Design review of a minibinder against a CoiA-like protein

The target was a competence protein CoiA-like family protein from Halobacteria, possibly a single domain of it.

Target sequence: MFIAKRNDINHIYTGKEIQTLISQSHYPTLEYNFSCPICNREVEYNGLSTKYLLDFFVHKDGTPDCFAAESISGGHQIVAEITVKALHNRINELTGEPVEINVEKWIGTQPNFVIADVKITNPVQIAAEIYHKASKLALYRRLRRMFSNGYRTYLIFHTGGRHDVDRVEQYIQRIAPLKVGRFNPETLELTLGDLFTEEQVKLSRYNRELLPRYVR

Starting binder sequence: MKEYTFEELKEIFKQEFDDMVDSGEKSIEELKEMKRDAEEEFLNMSDDDENLILYLTAIDALEEVIWKEENQ

This is the structural model for those sequences.
Amino acid sequence: MFIAKRNDINHIYTGKEIQTLISQSHYPTLEYNFSCPICNREVEYNGLSTKYLLDFFVHKDGTPDCFAAESISGGHQIVAEITVKALHNRINELTGEPVEINVEKWIGTQPNFVIADVKITNPVQIAAEIYHKASKLALYRRLRRMFSNGYRTYLIFHTGGRHDVDRVEQYIQRIAPLKVGRFNPETLELTLGDLFTEEQVKLSRYNRELLPRYVR
Amino acid sequence: MKEYTFEELKEIFKQEFDDMVDSGEKSIEELKEMKRDAEEEFLNMSDDDENLILYLTAIDALEEVIWKEENQ
């Protein structure tokens, strides 16, 4: 996996950030305990090997029941991990509370459910969705289902892609609260636009926002 | 003026579709056709149409009633 939580300060780092800290000669040996931010099990820094570009951390016990226990095989997983880091650190900084994160987890009930790419349940209900080209119906139904279950959504776009981010943002915000993230696949950097304010973060503890209403 | 949340509006539509099935006015197959027709209309609507939410709500309500009837 590409990220890990440093347990003593409750902060998620990328393997590249840890590699930079080591190279600055402040910490010639890594003495920190890391955990997987998804399953909370112990992970070990493996960034001394230059052959594995993205797998800087490995689960110590080799448990197969974590989404991130396997080697990173695609761009979707790296975006999901970097999104987990960005949201965790921001929410923890804003609230001072532990952040409960799930990856590829169910929101809603049969038949109207969605498997969210990233789901935060505590202290706030936030979902993140990695944009893939889909039918208008499929996209709108997914975003509505997340909102109906009390989740505020980040929609993550790839920078330099051919899709019209501003058009999609403008129209989708009419049916759900939406914020936009932009991921650069070359630098592995995620830019979240406006984050939820401290007040917006705390309000989600009451389980929903009111949708636009129709008069009958 | 009366306002509804998405969930409140969905439950209103579900009750109407349940009543249609219970009365025999509509079969489950007819509800599936209604859902398909609503999906096609939604795809032809402009992105700024005021009725987008009504169609999404009706589609979800139809799907829930159909699922319930098929999984009793």

Every structure and binding effect described here is a computational prediction, not a measurement.

The first variant made the swap Phe13→Tyr in the binder's first helix, where phenylalanine had no lasting target contact. Predicted binding was level with the starting design, which remained the current lead. The tyrosine rested against the target's Leu211, apparently adding little.

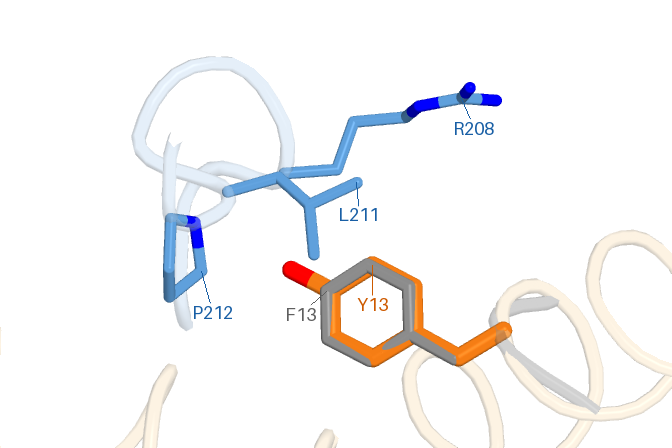
Phe13→Tyr near the target's Arg208, Leu211 and Pro212, with the old side chain gray, the new one orange and target residues blue. Throughout, dashed lines are the polar contacts of just the one model drawn; only those that persist from model to model count as bonds in the text.

Leu43→Glu/Asp47→Glu changed the binder's second helix and the following loop. Leu43 had touched the target's Leu137, while Asp47 had formed salt bridges with its Lys136 and Arg167 and lain against Tyr171. After these swaps the binder was predicted to bind tighter, and the variant became the current lead.

Glu43 kept the Leu137 contact and hydrogen-bonded to the target's Ser135 and the backbone of Lys136 and Leu137. Glu47 lost both salt bridges, kept Tyr171 and made a backbone hydrogen bond with the target's Arg174. The binder shifted, pairing its Glu16 with the target's Arg216. A carboxylate suits the exposed backbone amides at the start of a helix, which may explain the gain, but neither swap was tested alone.

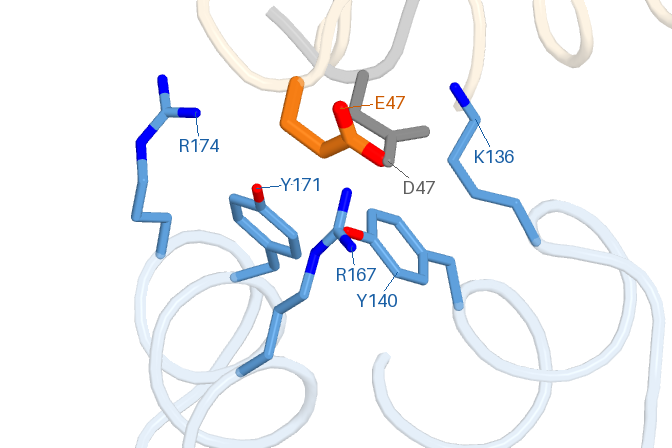
Asp47→Glu with the target's Lys136, Tyr140, Arg167, Tyr171 and Arg174.

Glu43→Lys reversed the charge of the binder residue bonded to the target's Ser135, Lys136 and Leu137. The swap was predicted to be detrimental to binding relative to the current lead and was dropped. The binder moved, and the lysine only grazed the target's Lys136. Its amine could not accept the same hydrogen bonds, and like charges probably added to the cost.

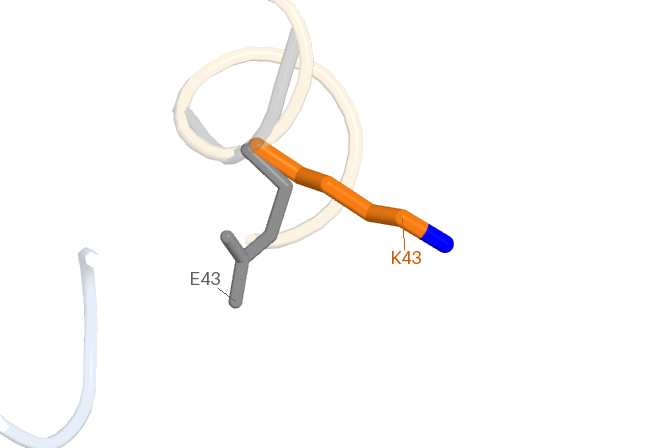
Glu43→Lys, with no target residue near enough to draw.

Glu3→Gly/Glu43→Lys repeated that reversal and removed a side chain near the binder's N-terminus that had touched the target's Arg213. The predicted result was a large loss against the current lead. Neither new residue held a target contact, and the binder's Phe42 lost its backbone hydrogen bond to the target's Lys136. Glycine seemed to deepen the damage from Lys43 alone, perhaps by loosening the terminus.

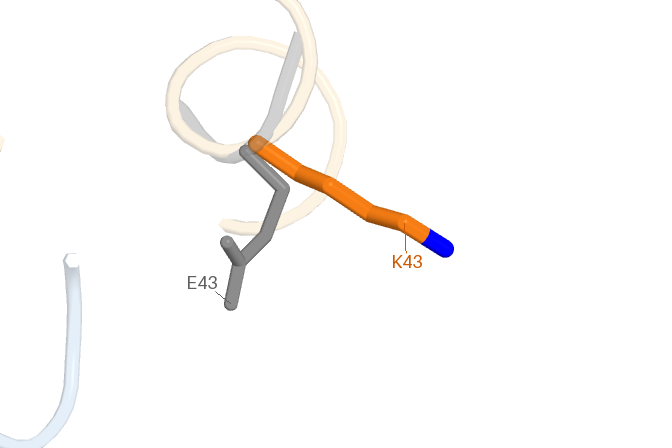
Glu43→Lys in the Glu3→Gly/Glu43→Lys variant, with no target residue in drawing range.

Glu47→Tyr replaced the binder loop residue that met the target's Tyr171 and Arg174. The binder was expected to bind as before, so Glu47 stayed. The ring lay against the target's Lys136, Tyr140, Arg167 and Tyr171, but the Arg174 hydrogen bond and the distant Arg216 salt bridge disappeared. Broader packing may simply have offset those losses.

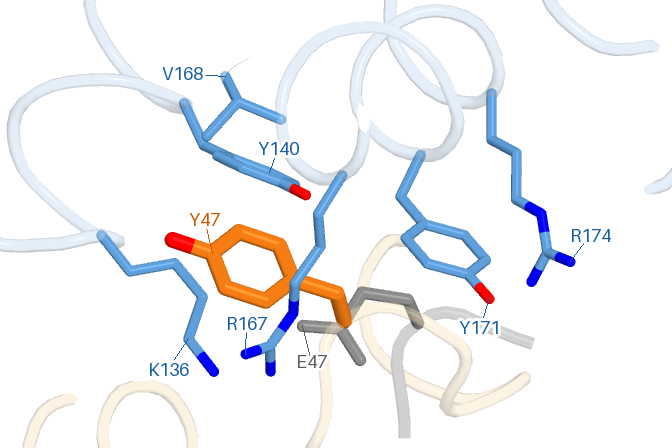
Glu47→Tyr among the target's Lys136, Tyr140, Arg167, Tyr171 and Arg174.

Glu50→Trp altered a position in the same loop that had no persistent target contact. It was computed to be neutral for binding and was not kept. The tryptophan only brushed the target's Arg174, suggesting that it found no pocket to fill.

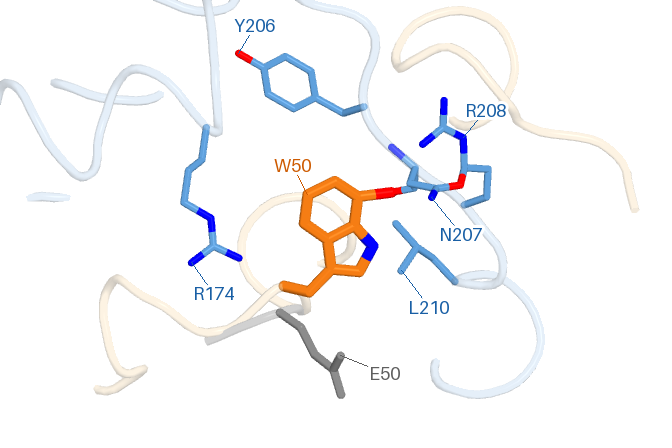
Glu50→Trp with the target's Arg174, Tyr206, Asn207 and Arg208.

Glu63→Trp/Glu64→Phe changed the binder's third helix. Both glutamates had touched the target's Pro111, and Glu63 had formed salt bridges with its Arg141 and Arg145. Modelled binding fell far below the current lead's. Both rings reached Pro111, but the salt bridges were gone and the binder was displaced. Leaving those arginines without Glu63 was a plausible cause, though the two swaps could not be separated.

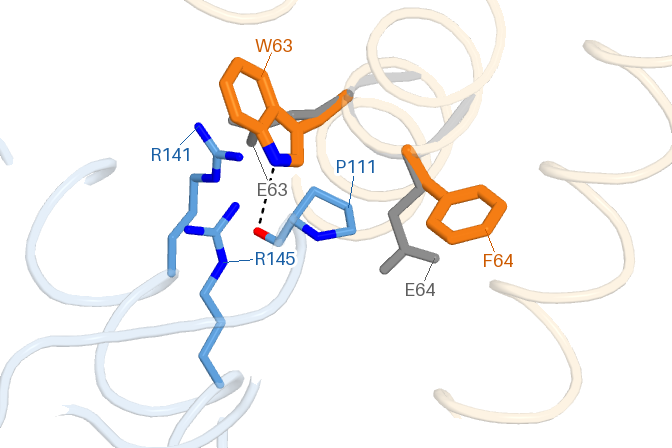
Glu63→Trp/Glu64→Phe with the target's Pro111, Arg141 and Arg145.

Glu43→Tyr/Met45→Gln replaced the glutamate bonded around the target's Ser135 and a loop methionine that made a backbone hydrogen bond with its Lys136. Afterward the binder was predicted to bind more loosely, and both swaps were discarded. Tyr43 retained only packing against Leu137, and Gln45 scarcely reached Lys136. The loss fitted a need for hydrogen bonds at this spot, without showing which swap mattered more.

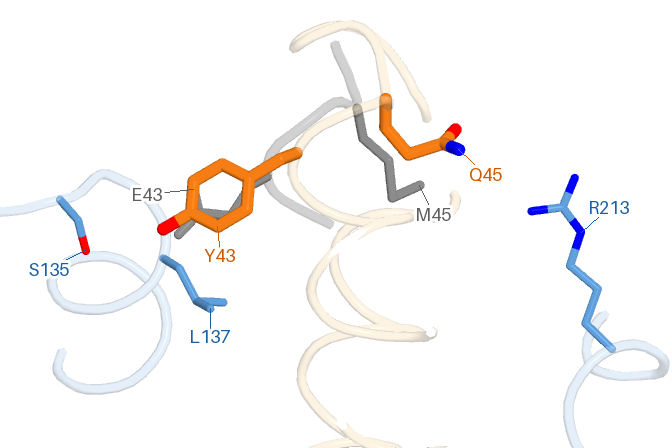
Glu43→Tyr/Met45→Gln with the target's Ser135, Leu137 and Arg213.

Phe42→Ile removed a ring from the binder's second helix. Phe42 had nestled against the target's Lys136, Leu137 and Tyr140 and made a backbone hydrogen bond with Lys136. The swap was modelled as detrimental relative to the current lead. Isoleucine touched only Leu137, probably because the shorter, branched side chain could not span the patch.

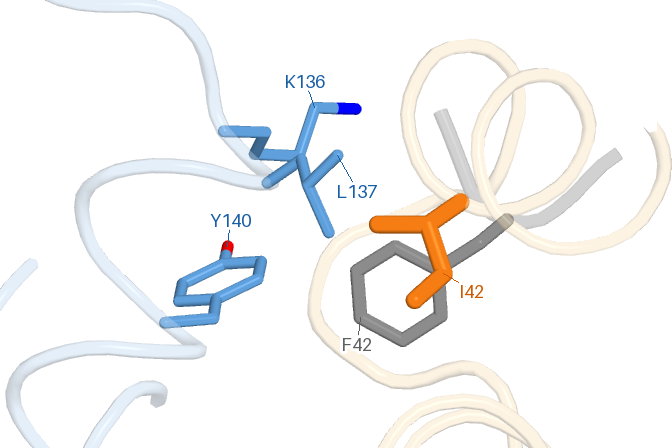
Phe42→Ile with the target's Lys136, Leu137 and Tyr140.

Trp67→Phe shrank the ring in the binder's third helix that lay on the target's Gln110 and Pro111. The prediction was parity with the current lead, which kept its tryptophan. Phenylalanine preserved both contacts, so a single ring seemed enough to cover this loop.

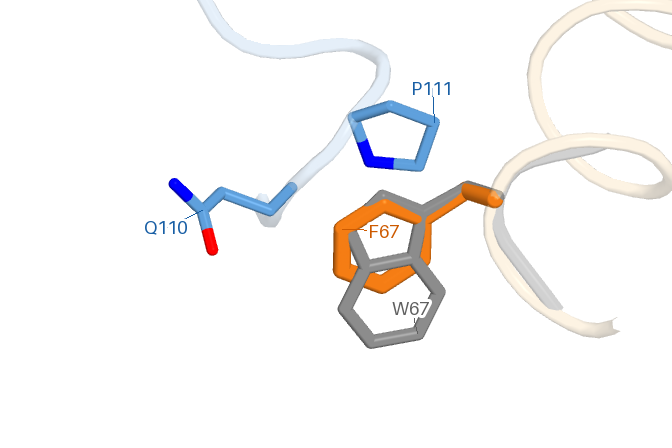
Trp67→Phe against the target's Gln110 and Pro111.

Glu39→Arg changed a residue in the binder's second helix that touched the target's Leu137 and formed a salt bridge with its Arg141. The binder was then expected to bind more loosely, and Glu39 was retained. The arginine still met Leu137 but put a positive charge beside Arg141, probably turning attraction into repulsion.

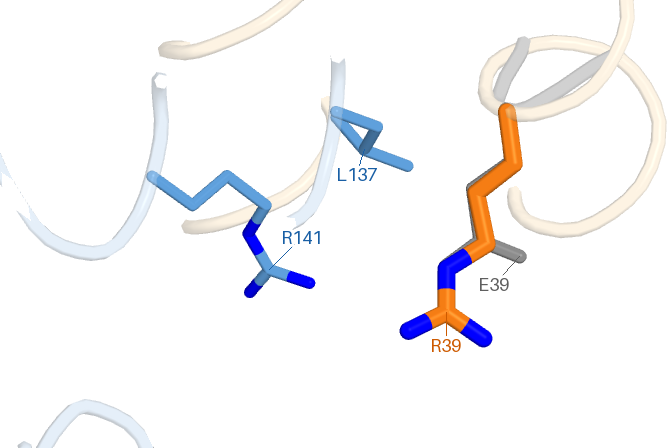
Glu39→Arg with the target's Leu137 and Arg141.

Glu63→Arg replaced the binder's partner for the target's Arg141 and Arg145, which also touched Pro111. This too was predicted to be detrimental to binding and was set aside. Arg63 hydrogen-bonded to the target's Asn112 and the Pro111 backbone but sat close to both arginines. The new bonds apparently could not repay the lost salt bridges and the like charges.

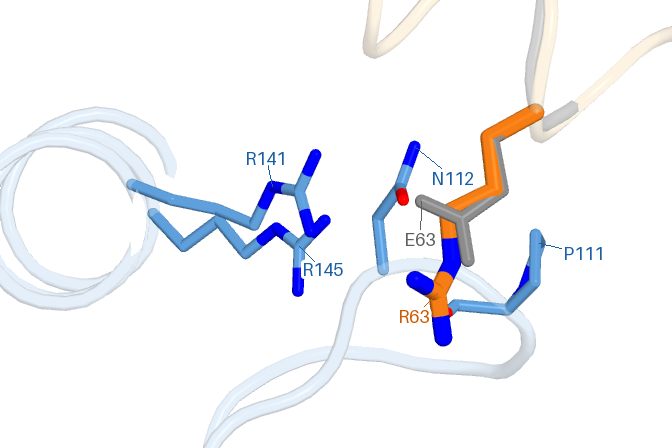
Glu63→Arg with the target's Pro111, Asn112, Arg141 and Arg145.

Phe6→Tyr added a hydroxyl to a ring in the binder's first helix that had rested on the target's Arg144 and Leu211. The computed result was a gain in binding, and the variant became the current lead. Tyr6 kept Arg144 and left Leu211, while the binder shifted and its Glu47 formed a salt bridge with the target's Arg167. No hydrogen bond from the hydroxyl appeared, so the local contacts did not explain the gain.

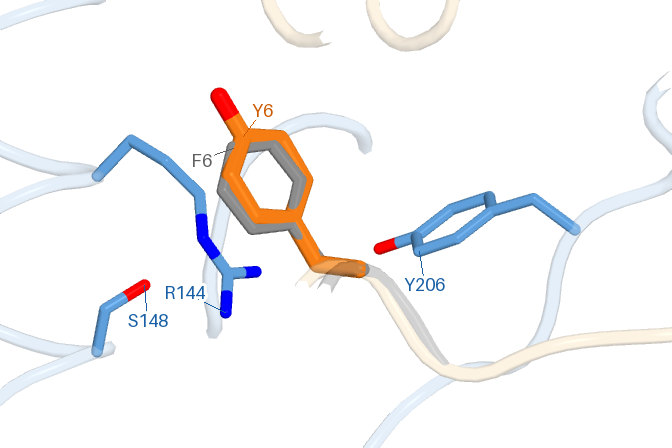
Phe6→Tyr with the target's Arg144, Ser148 and Tyr206.

Tyr6→Asp/Met45→Gln replaced that ring on the target's Arg144, along with the methionine whose backbone bonded to its Lys136. The binder was predicted to bind far more loosely, and neither swap was kept. Asp6 gained a salt bridge with Arg144 and a hydrogen bond to the target's Ser204, and Gln45 kept the backbone bond. However, the binder's Glu7 lost its hydrogen bond to the target's Ser148, and Glu43 lost its bond to the Lys136 backbone. Charge pairing may have been a poor substitute for the ring, though Gln45 could also have been responsible.

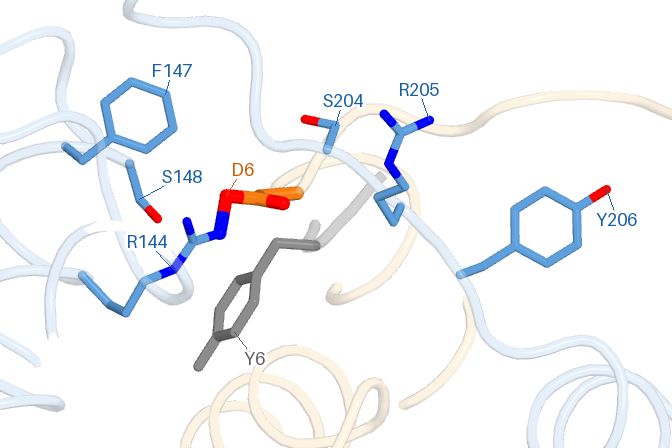
Tyr6→Asp with the target's Arg144, Phe147, Ser148 and Ser204.

Leu56→Phe enlarged a residue in the binder's third helix that sat against the target's Tyr140, Arg141 and Arg144. The swap was predicted to be beneficial for binding and was carried forward as the current lead. Phenylalanine kept those contacts and reached the target's Leu137 and Ile175, probably filling the hydrophobic space more completely. As the binder resettled, its Glu7 gained a salt bridge with Arg144, while its Asp60 lost one with the target's Arg145.

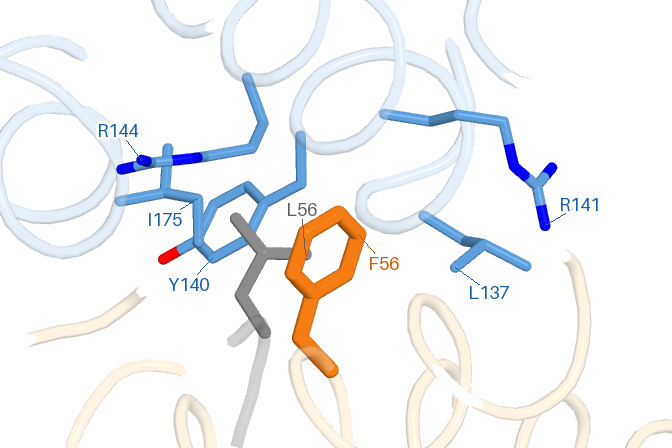
Leu56→Phe among the target's Leu137, Tyr140, Arg141, Arg144 and Ile175.

Glu43→Thr/Glu64→Tyr replaced the binder glutamate bonded to the target's Ser135 and nearby backbone, and another that hydrogen-bonded to its Asn112. Predicted binding showed a large loss against the current lead. The variant could not be placed reliably on the target, so its contacts were unknown. Threonine may have been too short to make Glu43's bonds, but Tyr64 could have contributed.

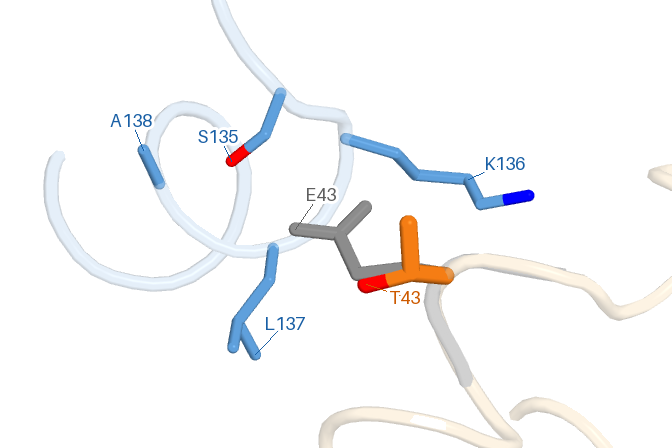
Glu43→Thr overlaid on the earlier design's pose, with the target's Ser135, Lys136, Leu137 and Ala138.

The best design overall carried Phe6→Tyr/Leu43→Glu/Asp47→Glu/Leu56→Phe. It was predicted to bind far better than the starting binder, with a confidently modelled interface.

Final binder sequence: MKEYTYEELKEIFKQEFDDMVDSGEKSIEELKEMKRDAEEEFENMSEDDENLILYFTAIDALEEVIWKEENQ

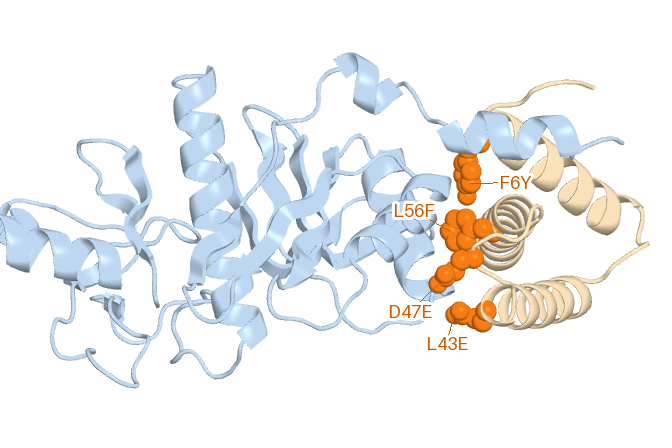
The final complex, with the target pale blue, the binder pale orange and the side chains changed from the start as orange spheres.

The predictions favored an aromatic center surrounded by acidic side chains. Binder positions 42 and 56 did best as phenylalanine, covering the target's Leu137 and Tyr140, and position 6 as tyrosine against its Arg144. Glutamate was preferred at binder positions 39 and 63, facing the target's Arg141 and, for position 63, Arg145. It was also preferred at position 43, bonded to the target's Ser135 and the backbone just beyond.

The edges were more tolerant. Binder position 47 accepted glutamate or tyrosine and position 67 either tryptophan or phenylalanine, while Tyr13 and Trp50 brought no predicted benefit. The predictions argued against positive charge at binder positions 39, 43 and 63, and against trading Phe42 for a smaller aliphatic residue. Replacing Glu64 or Met45, or putting aspartate at position 6, also warranted caution, although those swaps were only tried in pairs.